# Tuning a small helical binder against an L,D-transpeptidase

The target was an L,D-transpeptidase from Cutibacterium, or possibly one domain of it. Enzymes of this family cross-link the bacterial cell wall. The binding site was a patch of strands and loops where aromatic side chains lay beside charged ones.

Target sequence: MTGTVICASKNQRKLWMVQNGRILITLDARYGRPSMPTQEGVNTIYWKDKNHFSTSYGSPMPYSMFFYKGQAIHYSSGFARDGWNGSSHGCINIRNMSGLKWLWDHTPTGRKIIVFK

Starting binder, 86 residues long: QSDEPGPNTLNDTQFRALMDRLIAAMMLVDENPNGARRRLEALKAEFLGKLTASKQRQFAGPEKALRKLIAEQRAENARTGKPVGQ

In silico complex, binder last:
């Protein structure tokens, strides 16, 4: 499964898992505001914590998949409630819980992620 | 060979605090990759022997991520002439 990657587009407001050029899942994604941007470039998922709680922001981060310093892909009830009328502090917010659970189950640590505009 | 927590091992709360400190070291890498490395080694010296086998396995990924960040920053600094820190 070396041809599998997570792709994340700030401009398209989407995140995908792509395997051998085929899209396996598409999720709505909300990114960091300009003052606290989601890191662009190539990284790897280095840690997964299903029931993570951010002490820095005082909020739950269910199904966290960390990829760059303290930034993670995670479920956000704020995104589910407010849509794109808000932003993150740099994390990639997902509002589709069942899609995120699927992604979590199919994302081992070491999985490549590419974030771009 | 027990995987159970004991009086000499970190509980879940202490382990999450350790992980927060590791992430904080990742944030230092851009300015001071050698300092980030020193912080990693200090965390390991103080705590690694206090982790259950399960928590040691969870620590491995974040440690690898930090070492990769450090190596990449040192390589970039060598190309640009930027100091790597003391």
């Amino acid at each position: 499964m070396t041809g599998t990657v997570i792709c994340a587009s700030k401009n398209q407001r989407k995140l995908w898992m792509v395997q051998n050029g085929r899209i396996l899942i598409t999720l709505d994604a909300r990114y960091g505001r300009p003052s606290m941007p989601t890191q662009e470039g190539v990284n790897t998922i280095y840690w997964k914590d299903k029931n993570h709680f951010s002490t820095s922001y005082g909020s739950p981060m269910p199904y966290s998949m960390f990829f760059y310093k303290g930034q993670a892909i995670h479920y956000s009830s704020g995104f589910a409630r407010d849509g794109w009328n808000g932003s993150s502090h740099g994390c990639i917010n997902i509002r589709n819980m069942s899609g995120l659970k699927w992604l979590w189950d199919h994302t081992p640590t070491g999985r490549k992620i590419i974030v771009f505009k | 060979q027990s995987d159970e927590p004991g009086p000499n091992t970190l509980n879940d709360t202490q382990f999450r605090a350790l992980m927060d400190r590791l992430i904080a070291a990742m944030m230092l890498v851009d300015e001071n990759p050698n300092g980030a490395r020193r912080r990693l080694e200090a965390l390991k010296a103080e705590f690694l022997g206090k982790l259950t086998a399960s928590k040691q396995r969870q620590f491995a990924g974040p440690e690898k991520a930090l070492r990769k960040l450090i190596a990449e920053q040192r390589a970039e600094n060598a190309r640009t002439g930027k100091p790597v820190g003391q």

Every structure and effect described here came from computer prediction, not from measurement.

The binder met the target with its first and third helices, which lay against target residues Y46, W47, F66 and K69. A script made one replacement at a time, and each variant was compared with the running best.

## Helix 1 against the target's W47 and K69

The first variant, M19R, replaced a binder methionine that rested on the target's W47. Predicted affinity was lower, and the starting design stayed in place. The variant could not be positioned on the target with confidence, so its contacts were unknown. Methionine is flexible and nonpolar, and a charged arginine probably made a poorer partner for the tryptophan ring here.

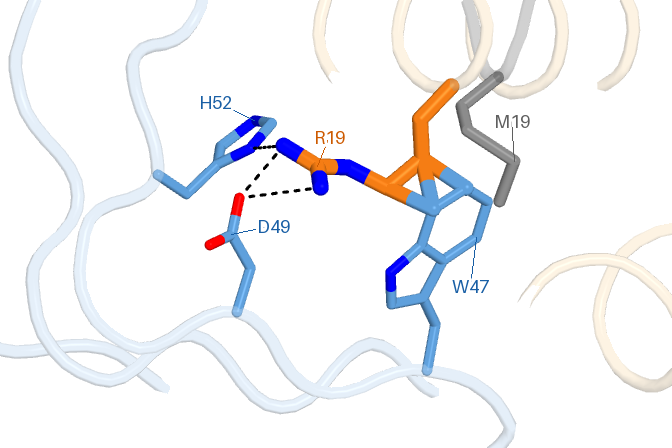
M19R, with the old side chain in gray, the new one in orange, and target residues W47, D49 and H52 in blue. Each close-up shows one of several predicted models, with close polar atoms joined by dashes; some don't hold up in repeat predictions, and the text doesn't count them.

Farther along the helix, D30M replaced an aspartate that formed a salt bridge with the target's K69. The predicted effect was negative, and the replacement was dropped. Again no reliable binding geometry emerged, leaving it unclear whether the lost charge or the added methionine was responsible.

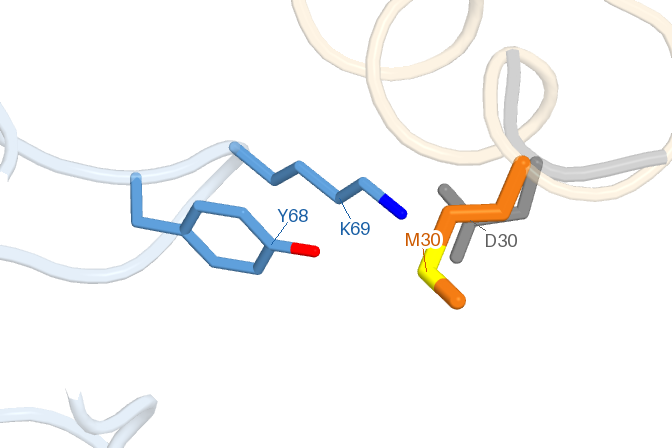
D30M, laid onto the earlier design's pose, near target residues Y68 and K69.

M27D put an aspartate in place of a methionine that leaned on the same target lysine. Predicted affinity was far higher, and this became the running best. Yet D27 only grazed K69, and the binder's R16 lost its salt bridge to the target's D49. Extra negative charge near a lysine may have helped in this setting, but the contacts did not explain so large a gain.

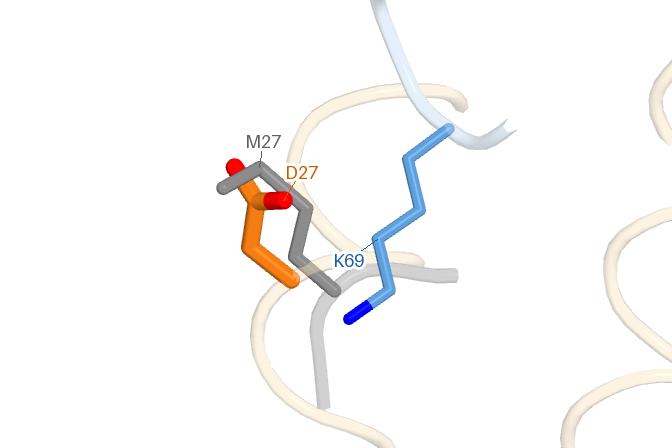
M27D beside the target's K69.

## Helix 3 over the target's Y46

With D27 carried forward, A65H replaced a small helix 3 alanine that sat against the target's Y46. It was predicted to strengthen binding and joined the running best. The histidine kept the Y46 contact, reached the target's Y68 and hydrogen-bonded to the backbone of K69, while the binder's L69 also settled against Y68. A ring bearing polar nitrogens probably suited this spot because it could meet both the tyrosines and the backbone.

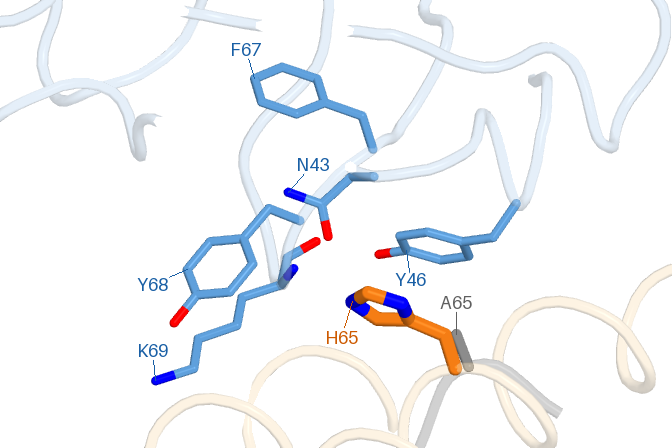
A65H among target residues Y46, Y68 and K69.

## Around the rim of the interface

D30R reversed the charge of the binder aspartate paired with the target's K69. Predicted affinity hardly moved, and D30 was retained. The arginine found no stable partner, which suggested that this design could manage without the salt bridge.

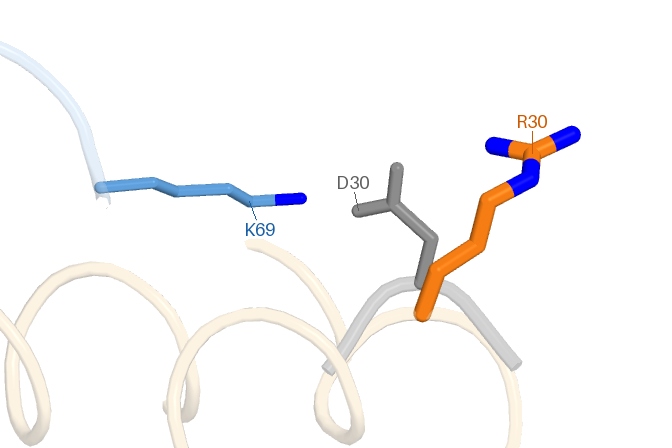
D30R near the target's K69.

The opposite reversal, R16D, altered a helix 1 arginine that by then had no lasting contact with the target. The predicted effect was neutral, so R16 stayed. The new aspartate lay near the like-charged D49 of the target, while the binder's D20 came to rest on the target's T55. Any repulsion may have been softened by water or offset by that contact.

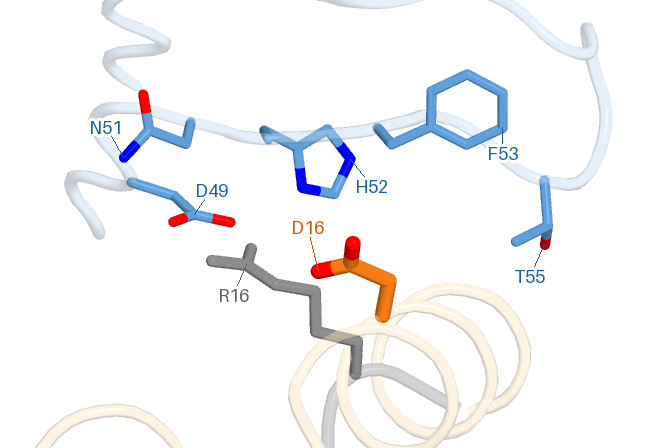
R16D with target residues D49, H52 and T55.

On helix 3, G61A added a methyl group to a glycine that only brushed the target's Y46. Predicted binding was about the same, and the glycine was kept. Alanine did sit more fully against the tyrosine, but the extra contact was apparently too small to matter.

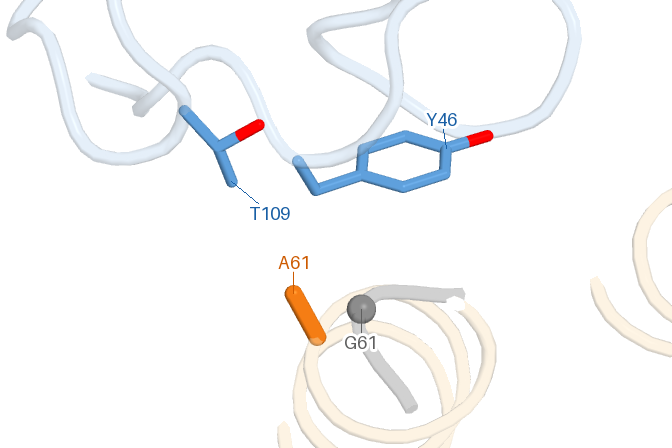
G61A beside target residues Y46 and T109.

Back on helix 1, D20F exchanged an aspartate hydrogen-bonded to the target's T55 for a phenylalanine. This left predicted affinity level and was not adopted. The ring lay against the target's H52, perhaps trading a polar contact for a nonpolar one of similar worth.

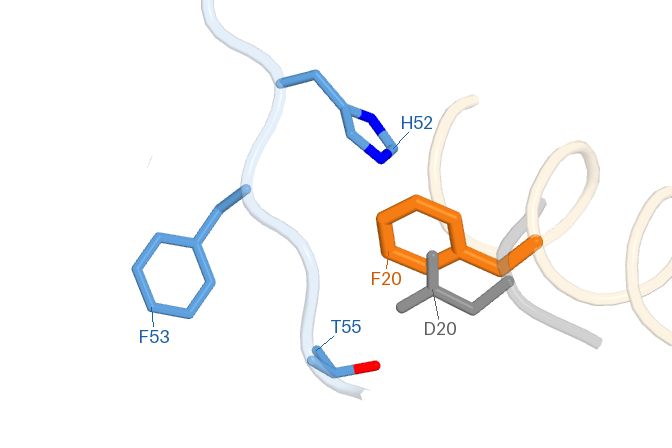
D20F with target residues H52, F53 and T55.

D20Y replaced that same aspartate, the partner of the target's T55, with tyrosine. Here too the predicted effect was neutral, and D20 remained. The tyrosine touched the target's H52 and hydrogen-bonded to the backbone of F53. Contacts along this stretch of the target seemed to be largely interchangeable.

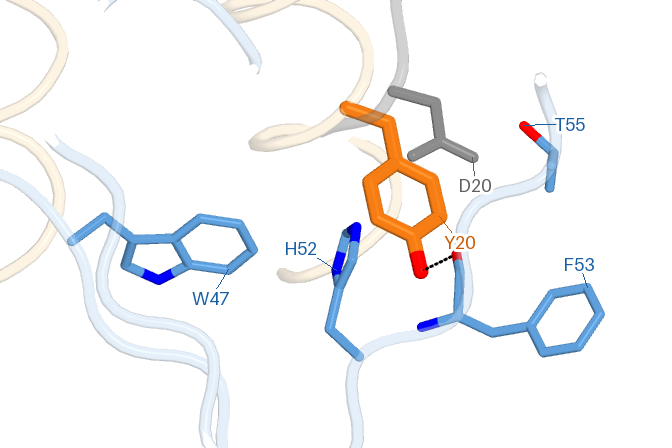
D20Y with target residues W47, H52, F53 and T55.

## Helix 3 and the aromatic patch

H65T put a threonine where the binder's histidine touched the target's Y46 and Y68 and bonded to the K69 backbone. Predicted affinity was far lower, so H65 stayed. Threonine held on to Y46 alone, and the binder's L69 lost contact with Y68. Like the original alanine, it was probably too short to span the tyrosines and reach the backbone, despite having a hydroxyl to offer.

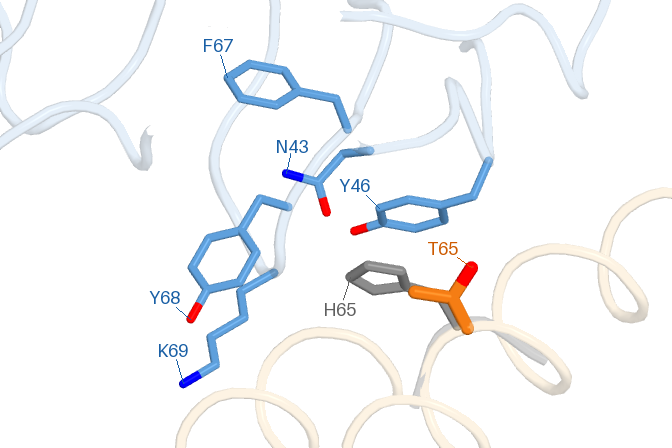
H65T among target residues Y46, Y68 and K69.

About a turn away, P62A replaced a proline lying against the target's Y46 and W47. The predicted effect was positive, and A62 joined D27 and H65 in the running best. Alanine touched only Y46, but the binder's Q58 now lay against W47 and hydrogen-bonded to it. Proline constrains the backbone and lacks the amide hydrogen used in helical bonding, so removing it may have let the helix adjust and bring Q58 in.

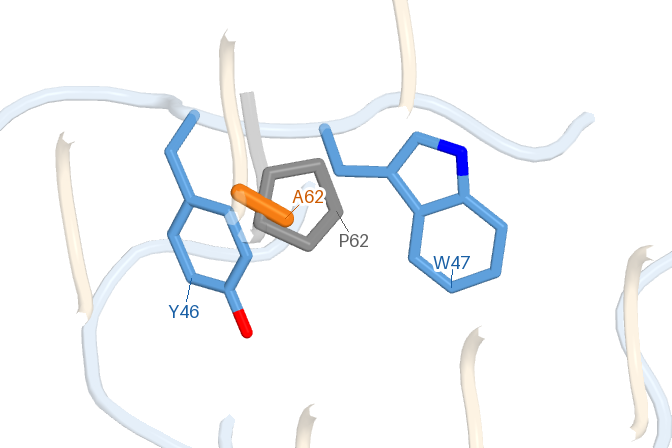
P62A beside target residues Y46 and W47.

## The neighbors of the target's K69

D30H placed a histidine at the binder position that was still salt-bridged to the target's K69. Predicted affinity was essentially unchanged, and the variant was set aside. The histidine made no persistent contact, so the bridge again looked dispensable.

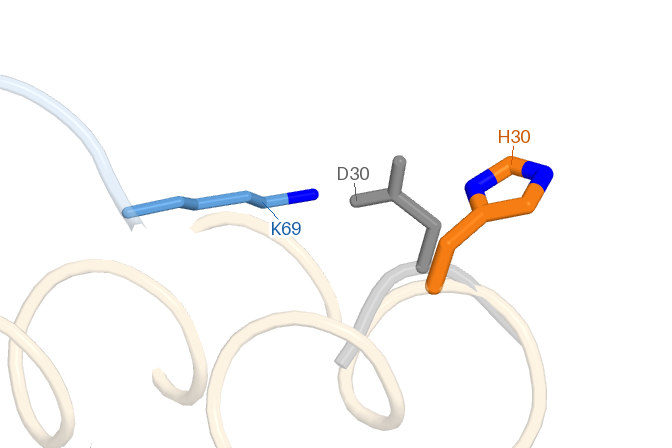
D30H near the target's K69.

With D30S, the lysine's aspartate partner gave way to a small, uncharged serine. It was predicted neither to strengthen nor to weaken binding, and D30 was kept. Serine also failed to engage the target steadily. Since arginine, histidine and serine were all tolerated, the earlier setback with methionine may have reflected its nonpolar character or the starting design in which it was tried.

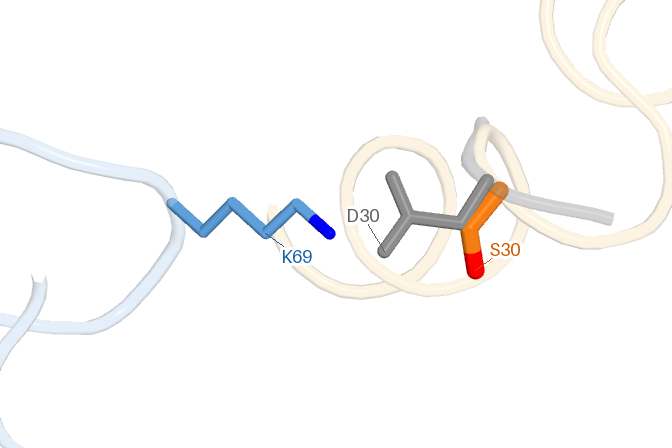
D30S near the target's K69.

On helix 3, L69F enlarged a binder leucine nestled against the target's Y68 and K69. The predicted effect was strongly negative, and leucine stayed. Phenylalanine touched the same residues, but the binder's H65 lost both its Y68 contact and its hydrogen bond to the K69 backbone. The bulkier, stiffer ring probably crowded the histidine out of position, a cost that its own contacts would not have revealed.

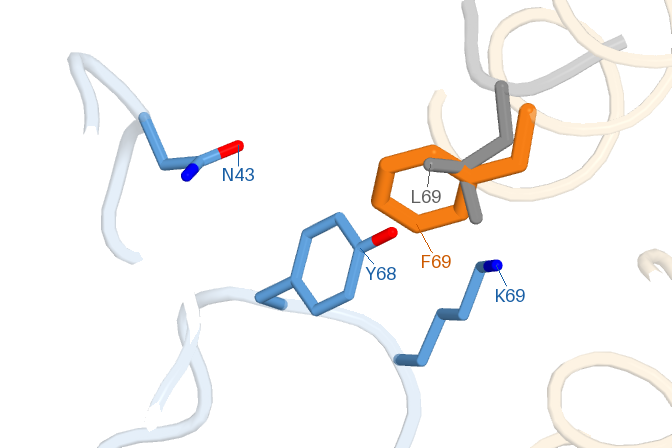
L69F with target residues N43, Y68 and K69.

## The flanks of the aromatic patch

Q58E put a charged glutamate in place of the binder glutamine that touched and hydrogen-bonded to the target's W47. Predicted affinity held steady, and Q58 was retained. Glutamate made the same contacts, plausibly because the two side chains have similar shapes and either can accept a hydrogen bond from tryptophan.

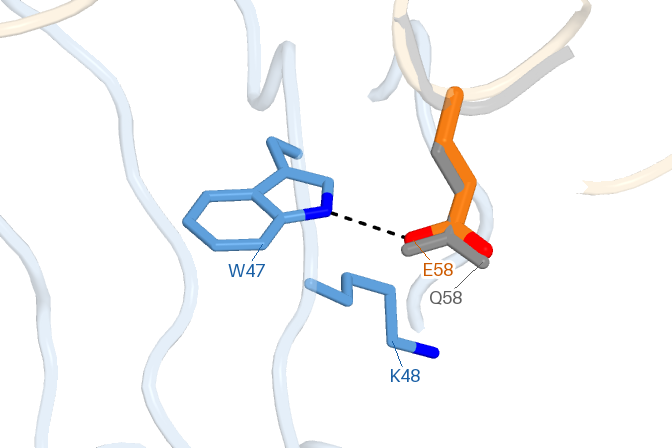
Q58E beside target residues W47 and K48.

D27M restored the original methionine where the binder's aspartate made only glancing contact with the target's K69. The predicted effect was neutral, and D27 stayed. Methionine leaned on the lysine once more. The large earlier advantage of aspartate thus seemed to depend on context, perhaps fading once helix 3 had gained its new contacts.

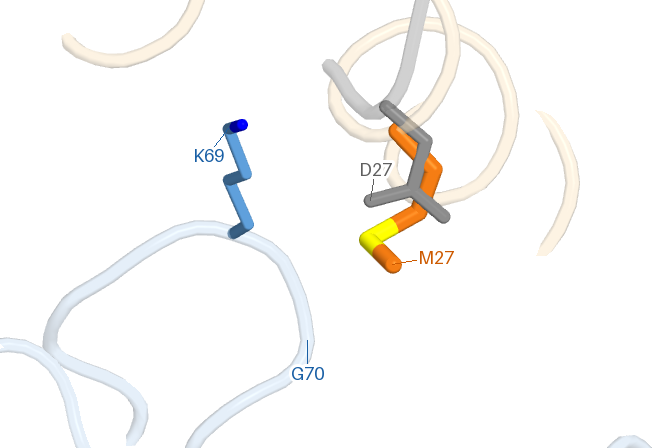
D27M beside target residues K69 and G70.

G61D introduced an aspartate at the binder glycine that skimmed the target's Y46. Predicted binding showed no real change, and the running best stood. The aspartate made only faint contact with the target's Y46 and T109, consistent with a peripheral position that had room to spare.

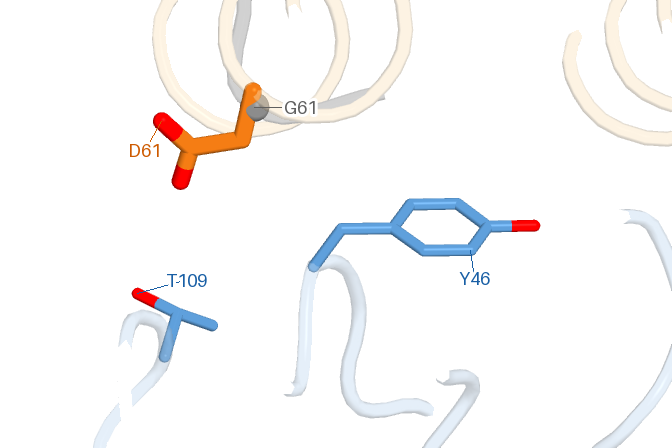
G61D beside target residues Y46 and T109.

## What this target wants from a binder

The best design overall carried M27D, P62A and A65H. Its predicted affinity was far higher than that of the start, and its interface was modelled with confidence.

Final sequence: QSDEPGPNTLNDTQFRALMDRLIAAMDLVDENPNGARRRLEALKAEFLGKLTASKQRQFAGAEKHLRKLIAEQRAENARTGKPVGQ

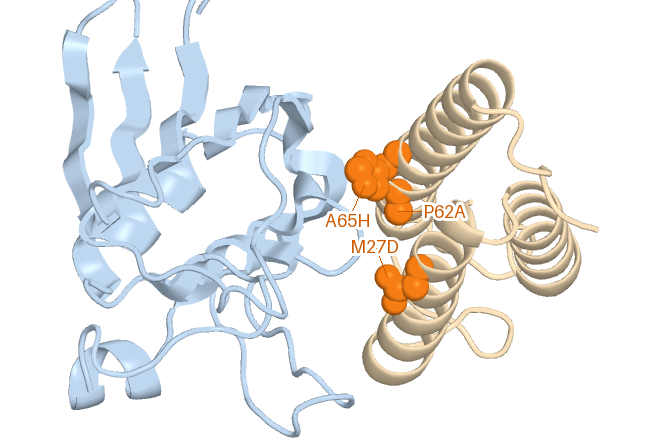
The final complex, with the target in pale blue, the binder in pale orange, and side chains that differ from the start as orange spheres.

The predictions favored a binder that covered the target's Y46, W47 and Y68 and reached the backbone of K69. On helix 3, that meant histidine at position 65 to combine ring contacts with a hydrogen bond, and leucine at 69 to fit alongside it. Alanine was preferred to proline at 62, with glutamine or glutamate at 58 to engage the target's W47.

Helix 1 supplied nonpolar contacts: M19 on the target's W47, I23 on W47 and F66, and M26 on Y46 and K69, although I23 and M26 were never varied. The binder's R16 and D30 both formed salt bridges in the final model, yet each had been replaced along the way without predicted cost. Binder positions 20 and 61 tolerated what was tried, and aspartate at 27 was favored in the starting design but optional later.

The predictions argued against arginine at binder position 19, a short side chain at 65, phenylalanine at 69 and, at least in the starting design, methionine at 30. They gave little reward for extra contacts at the rim, and were least forgiving of replacements that removed or disturbed H65.